Side-chain preferences of a nanobody against an XRE-family helix-turn-helix domain

A tryptophan in the N-terminal loop of the target, the helix-turn-helix domain of an XRE-family DNA-binding transcriptional regulator, offers a binder both a broad aromatic face and a hydrogen-bond donor. Variants of a nanobody directed at this region are compared here step by step, each against the baseline, meaning the best design so far. All structures and effects on binding are computed, and none is measured by experiment.

Target sequence: MKWTLEALRIAAGMTQEELASEFGVSTNTLAKLENDSSNIGMIMLKKYMFKFHVGFDDIFLGKKYENFVF

Starting nanobody: EVQLVESGGGLVQPGRSLTLSCAASGFTADIYIDGWYRQAPGKQRELVAAIWGDSTIYADSVKGRFTISRDNAKNSIYLQMNSLRPEDTALYYCARIARIDGKYREPVWGQGTQVTVSS

A model of the two together, with the target as the first chain:
């Protein structure tokens, strides 16, 4: 199972506001990425990979409802 | 009722290893983020490692030394701690976060197990 952007933040115990501040973006921008990460830019993707020590293959990129959670 | 019970903490010398265990009971959801967190005196609780499905993340300070794993048959989460250092001294907590109806619920915490790394 790949990590969603939201799951990484939740595992780290951070609010959207806290992570957005650390990444230098608005909370709304971060919330939109968590809802749909399919068009995430390389700069933002690298921030997630660096902060959470995950590779590209460890991250789910797509719309939130496309990650089927049973 | 849901419960997490940690064990395996203790006093060890620098450079030694220790395995923490977390026994989970009473949980009925299908998807969990399971993690180990630690809190040293006067500091905030911090993430040590988390596991979701087959995927893991680690704090910078422990990567390469600690390994999180999960045994679903035993309902247990483990933290293998190698090359222990005095700065690893902390109260270690297991936590489980259920995802139900697309929402992450409040974490369920264990009571903690103390790890002290000292000469």
């Amino acid at each position: 199972m790949k990590w969603t952007l939201e799951a990484l933040r939740i595992a780290a115990g951070m609010t959207q506001e806290e992570l957005a501040s650390e990444f230098g973006v608005s909370t709304n921008t971060l919330a939109k990425l968590e809802n749909d990460s399919s068009n995430i830019g390389m700069i933002m993707l690298k921030k997630y990979m660096f902060k959470f020590h995950v590779g590209f293959d460890d991250i789910f990129l797509g719309k939130k409802y496309e990650n089927f959670v049973f | 009722e849901v419960q997490l019970v940690e064990s395996g903490g203790g006093l060890v010398q620098p450079g030694r290893s220790l395995t923490l265990s977390c026994a989970a009971s009473g949980f009925t959801a299908d998807i969990y983020i399971d993690g180990w967190y630690r809190q040293a005196p006067g500091k905030q609780r911090e993430l040590v490692a988390a596991i979701w499905g087959d995927s893991t993340i680690y704090a910078d300070s422990v990567k390469g030394r600690f390994t999180i794993s999960r045994d679903n048959a035993k309902n247990s989460i483990y933290l293998q701690m190698n090359s222990l250092r005095p700065e690893d001294t902390a109260l270690y907590y297991c936590a489980r976060i259920a995802r139900i109806d697309g929402k992450y619920r409040e974490p369920v915490w264990g009571q903690g197990t103390q790890v002290t790394v000292s000469s």

In the starting model, target Trp3 is surrounded by the nanobody's Ile33 in CDR1 and Trp52, Ser55 and Ile57 in CDR2. The adjoining target helix, from Glu6 to Ala12, meets Ile97 and Tyr104 of CDR3 along with framework residues Tyr37 and Leu47. Two more framework residues, Asp60 and Lys63, hydrogen-bond to target His53.

The first step combines I31L and S55R, and predicted binding is essentially unchanged. In CDR1, residue 31 moves from target Val69 to Met1. Arg55 gives up the serine's hydrogen bond to the target's Met1 backbone but bonds to the Asp57 backbone and forms a salt bridge with Asp58. The cost of desolvating these charges may offset their attraction, and the starting design remains the baseline.

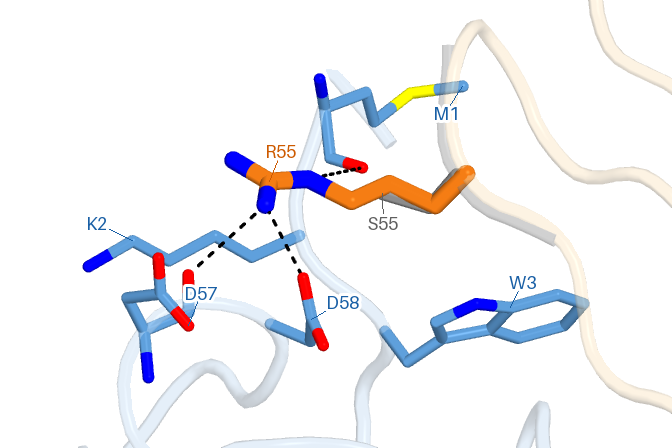
S55R is shown with the old side chain in gray, the new one in orange, and target Met1, Lys2, Trp3, Asp57 and Asp58 in blue. Here and below, any dashes link polar atoms that lie close in one sampled model; the text follows the consensus of the predictions, so the two can differ.

I33M with I51L is predicted to be severely damaging. Ile33 lies against target Trp3, Ala7 and Ala11, whereas Ile51 in CDR2 only grazes Trp3. The variant cannot be placed reliably, so its contacts are unknown. A longer methionine may fit poorly against the helix, although Leu51 could also disturb its own loop.

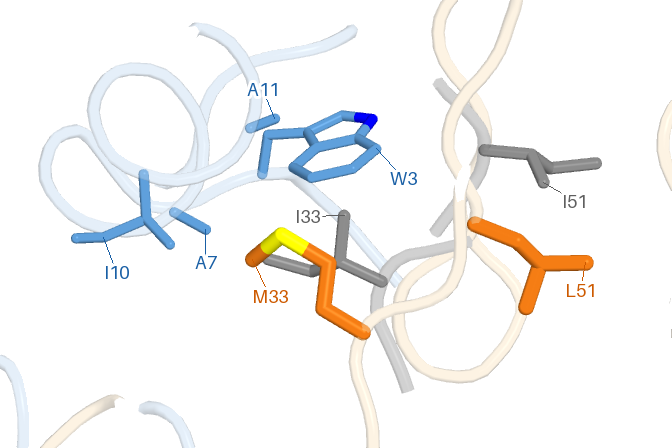
I33M and I51L appear with target Trp3, Ala7, Ile10 and Ala11.

With W52N and Y104W, predicted binding is stronger, and both enter the baseline. Trp52 touches target Met1, Trp3, Thr4 and Ala7, of which Asn52 keeps only Trp3, while the nanobody's Ser55 shifts its hydrogen bond from Met1 to Trp3. Trp104 covers target Glu6, Ala7 and Ile10, as the tyrosine does. Its larger ring plausibly covers them more fully, but the two effects cannot be separated.

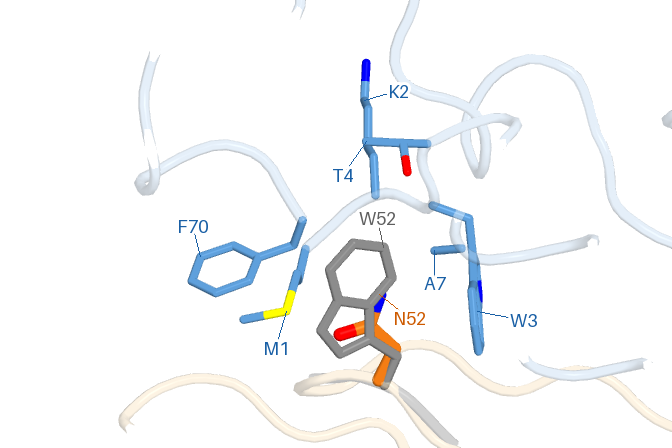
W52N is drawn beside target Met1, Lys2, Trp3, Thr4, Ala7 and Phe70.

T56V is predicted to be tolerated, without a gain that would change the baseline. This CDR2 threonine only brushes target Trp3, and valine adds an equally faint approach to Val54. Exchanging a hydroxyl for a methyl group probably matters little so near the edge of the interface.

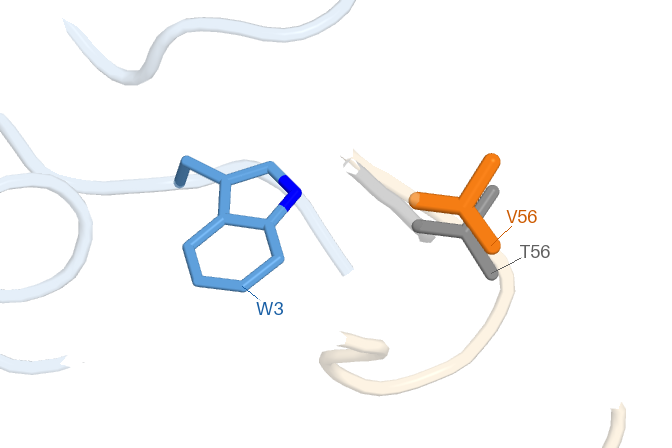
T56V is shown next to target Trp3.

The single substitution W104M is predicted to destabilize the complex. Methionine retains target Glu6, Ala7 and Ile10 and also reaches Phe70. Elsewhere in the nanobody, Asn52 gains a hydrogen bond to the target's Lys2 backbone and Ile33 loses Ala11. A flexible chain can reach the same partners, yet it seems to cover the helix less well than a rigid, flat ring.

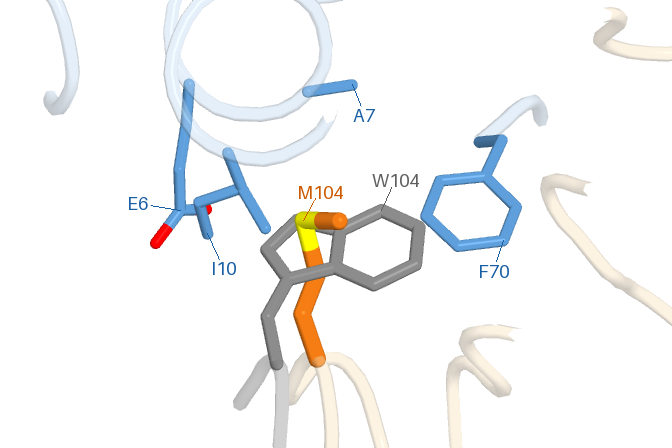
W104M appears with target Glu6, Ala7, Ile10 and Phe70.

Pairing G102S with W104M also gives weaker predicted binding than the baseline. Met104 brings the same contact changes as before. Residue 102 in CDR3 stays peripheral, skimming target Lys64 as glycine and also Phe68 as serine, which apparently cannot compensate for the missing indole.

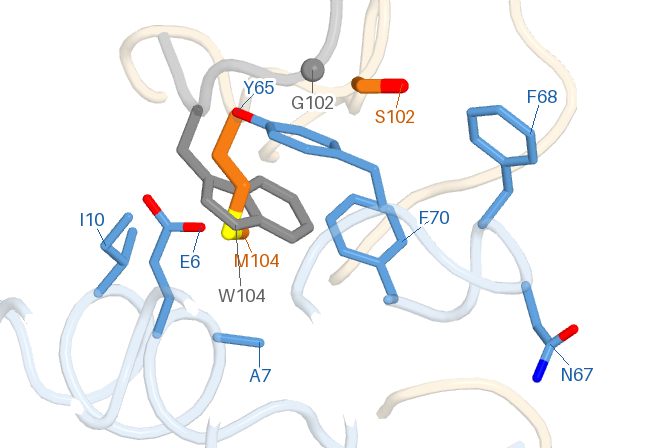
W104M and G102S are drawn with target Glu6, Ala7, Ile10, Tyr65, Asn67, Phe68 and Phe70.

When N52K and W104K are introduced together, predicted binding is far weaker. No dependable model of the complex results. In the baseline, residue 52 rests on target Trp3 and residue 104 on the helix, so the lysines would probably bring charge onto largely nonpolar surfaces, even with target Glu6 nearby.

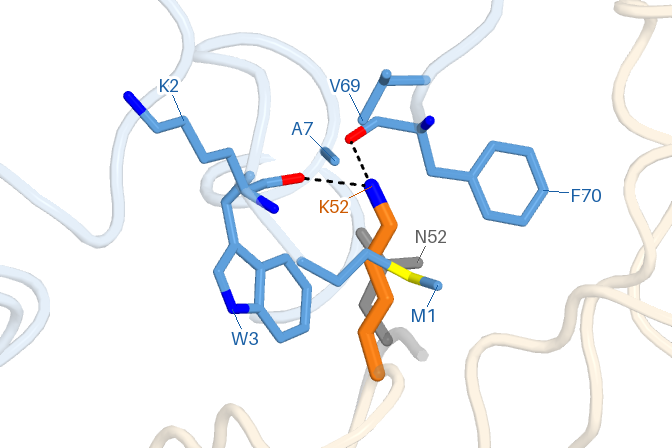
N52K is shown among target Met1, Lys2, Trp3, Ala7, Val69 and Phe70.

R99Y, in CDR3, is predicted to be advantageous and is carried forward. The arginine's hydrogen bond to the backbone of target Val69 gives way to tyrosine packing against Phe68, which the nanobody's Ile31 now touches too. This gain belongs to a single substitution, and it suggests that the target's C-terminal loop is better served by a small aromatic and aliphatic cluster than by the polar contact.

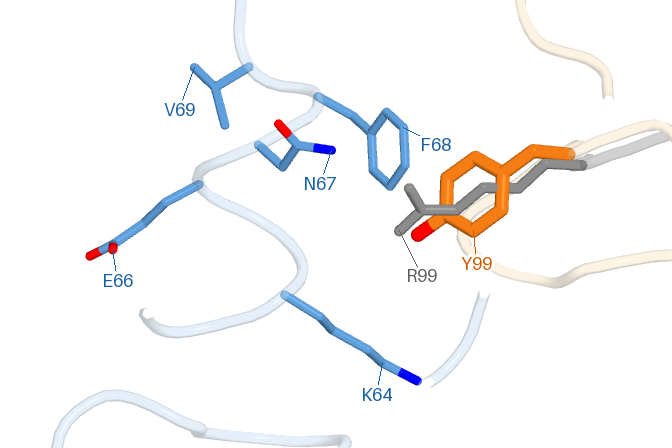
R99Y appears with target Lys64, Glu66, Asn67, Phe68 and Val69.

I57G together with W104A is predicted to destabilize the complex greatly. Ile57 fits among target Trp3, Leu8, Phe52 and Val54, and Trp104 lies along the helix. Glycine and alanine strip away nonpolar surface at both sites, a likely reason why no convincing arrangement emerges.

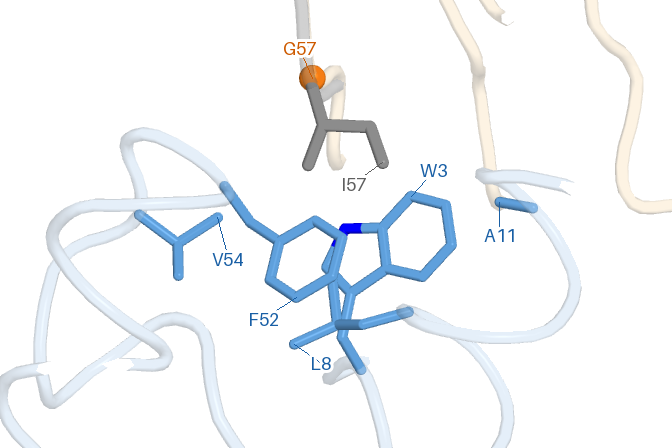
I57G, laid onto the earlier design's pose, is shown with target Trp3, Leu8, Ala11, Phe52 and Val54.

For N52P with S55D, predicted binding is much weaker, and the nanobody's placement is uncertain. In the baseline both residues touch target Trp3, to which Ser55 also hydrogen-bonds. Proline may distort the CDR2 backbone, while aspartate would put a negative charge near target Asp58. Either or both could be responsible.

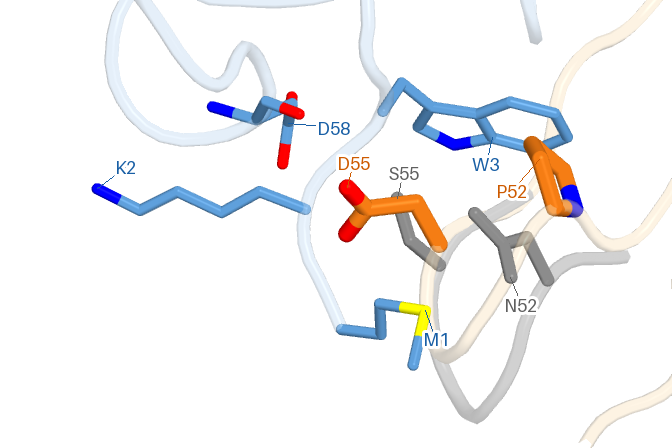
N52P and S55D are overlaid on the earlier design's pose, beside target Met1, Lys2, Trp3 and Asp58.

The combination of Y99S and W104K is predicted to be highly damaging. It removes the rings that meet target Phe68 and the helix, and leaves no trustworthy geometry to inspect. A short hydroxyl side chain and a charged one are presumably poor replacements for that packing.

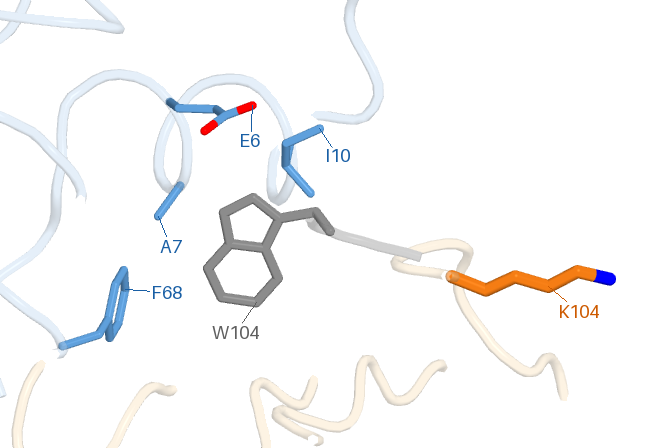
W104K, placed on the earlier design's pose, appears with target Glu6, Ala7, Ile10 and Phe68.

W104L alone weakens predicted binding. Leucine keeps target Glu6 and Ala7 but misses Ile10, which also loses contact with the nanobody's Ile97. A new hydrogen bond from Ser55 to target Asp58 does not make up the difference. Taken with methionine, this implies that position 104 needs breadth as well as hydrophobicity.

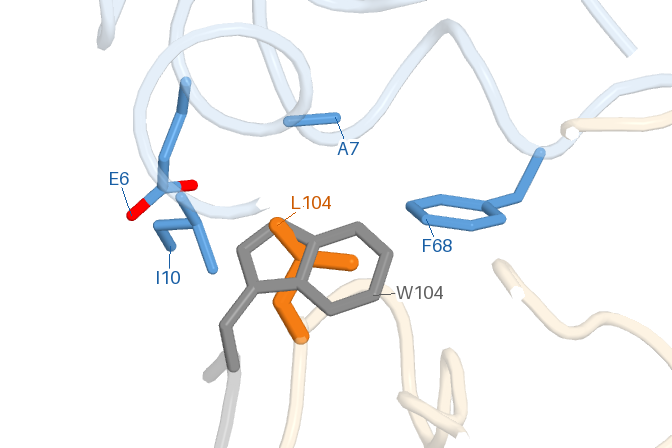
W104L is drawn against target Glu6, Ala7, Ile10 and Phe68.

I57W and Y58D, neighbours in CDR2, are together predicted to destabilize the complex severely. The new contacts cannot be assigned with confidence. Tryptophan may be too bulky for the space that isoleucine fills between target Trp3 and Phe52. Tyr58 makes only glancing contact with target Phe52 and His53, though a charge there could carry its own cost.

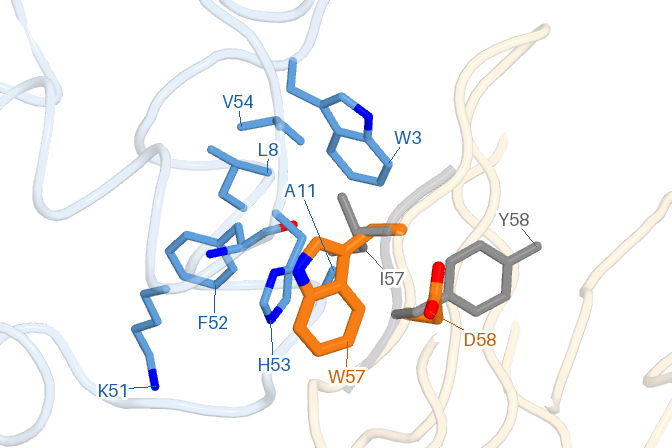
I57W and Y58D, laid onto the earlier design's pose, appear with target Trp3, Leu8, Ala11 and Lys51 to Val54.

At the same positions, I57Q with Y58N makes predicted binding far weaker, again without a reliable structure. Glutamine would insert an amide among the nonpolar target side chains around Ile57. All three replacements of this isoleucine fit a need for a medium-sized hydrophobic residue, although none is tested alone.

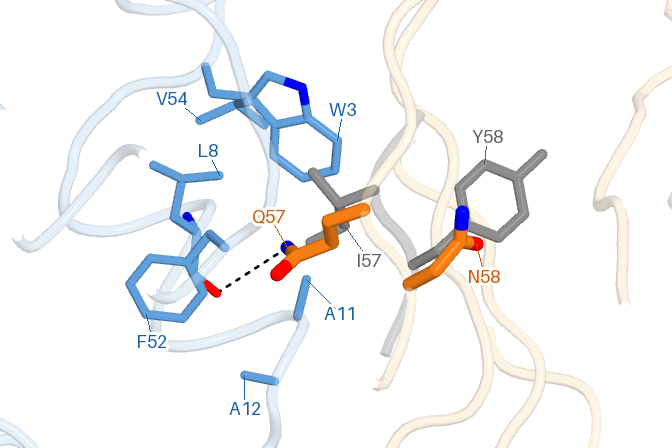
I57Q and Y58N are shown with target Trp3, Leu8, Ala11, Ala12, Phe52 and Val54.

N52I with I97V is predicted to be damaging. Ile52 keeps the asparagine's contacts with target Met1 and Trp3 and adds Phe70, and the shorter Val97 still meets target Ile10. However, the nanobody's Ser55 loses its hydrogen bond to Trp3, and Ile31 leaves Phe68. Branching close to the backbone at position 52 may displace its neighbours, or valine may pack less snugly.

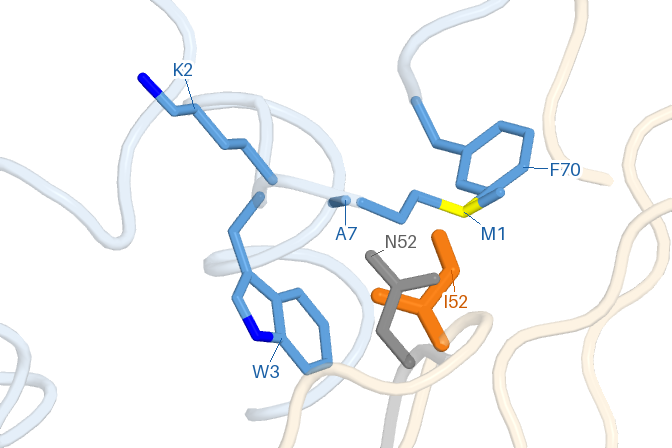
N52I appears among target Met1, Lys2, Trp3, Ala7 and Phe70.

N52L with Y58S is predicted to stabilize the complex, and the pair is kept. Leu52 touches target Met1 and Trp3 just as asparagine does, and Ser58 remains as marginal as the tyrosine. The nanobody's Ser55 gains a backbone hydrogen bond with Trp3, and Trp104 extends to target Phe68. Leucine may suit its nonpolar partners without the crowding suspected for isoleucine, but a contribution from Ser58 cannot be excluded.

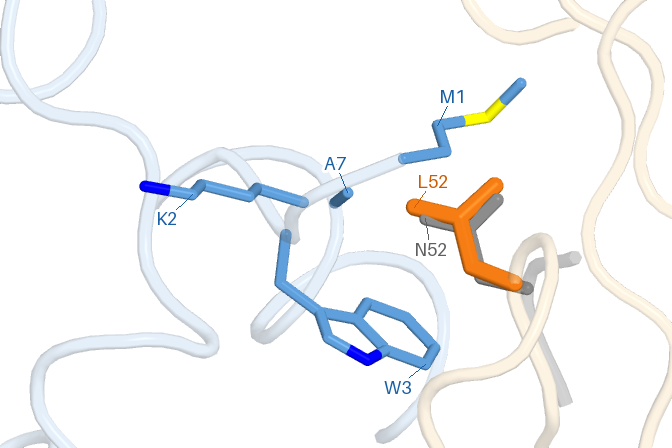
N52L is drawn beside target Met1, Lys2, Trp3 and Ala7.

This variant is the best of the series, with a confidently modelled interface and far stronger predicted binding than the start, from which it differs by W52L, Y58S, R99Y and Y104W.

Final nanobody: EVQLVESGGGLVQPGRSLTLSCAASGFTADIYIDGWYRQAPGKQRELVAAILGDSTISADSVKGRFTISRDNAKNSIYLQMNSLRPEDTALYYCARIAYIDGKWREPVWGQGTQVTVSS

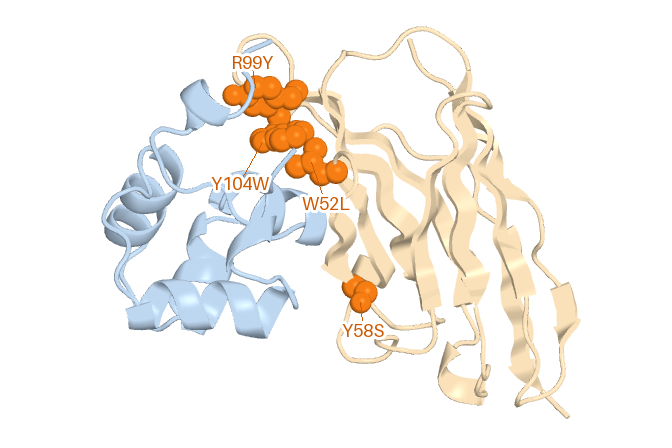
The whole final complex is shown with the target in pale blue, the nanobody in pale orange, and side chains that differ from the start as orange spheres.

The predictions favor a binder that encloses target Trp3 with medium-sized aliphatic side chains, namely Ile33, Leu52 and Ile57, with a hydrogen-bonding partner such as Ser55 alongside. They also favor aromatic rings in CDR3, with tryptophan at 104 across the target helix and tyrosine at 99 against target Phe68. These two preferences are the best supported, since single substitutions test them. Ile97 and the framework contacts with target Ala11, Ala12 and His53 persist in the best design, while peripheral position 56 accepts valine and 58 accepts serine. The changes to avoid are smaller side chains at 104 and, on the less certain evidence of paired substitutions, lysine or proline at 52, aspartate at 55, methionine at 33, and a tiny, bulky or polar residue at 57.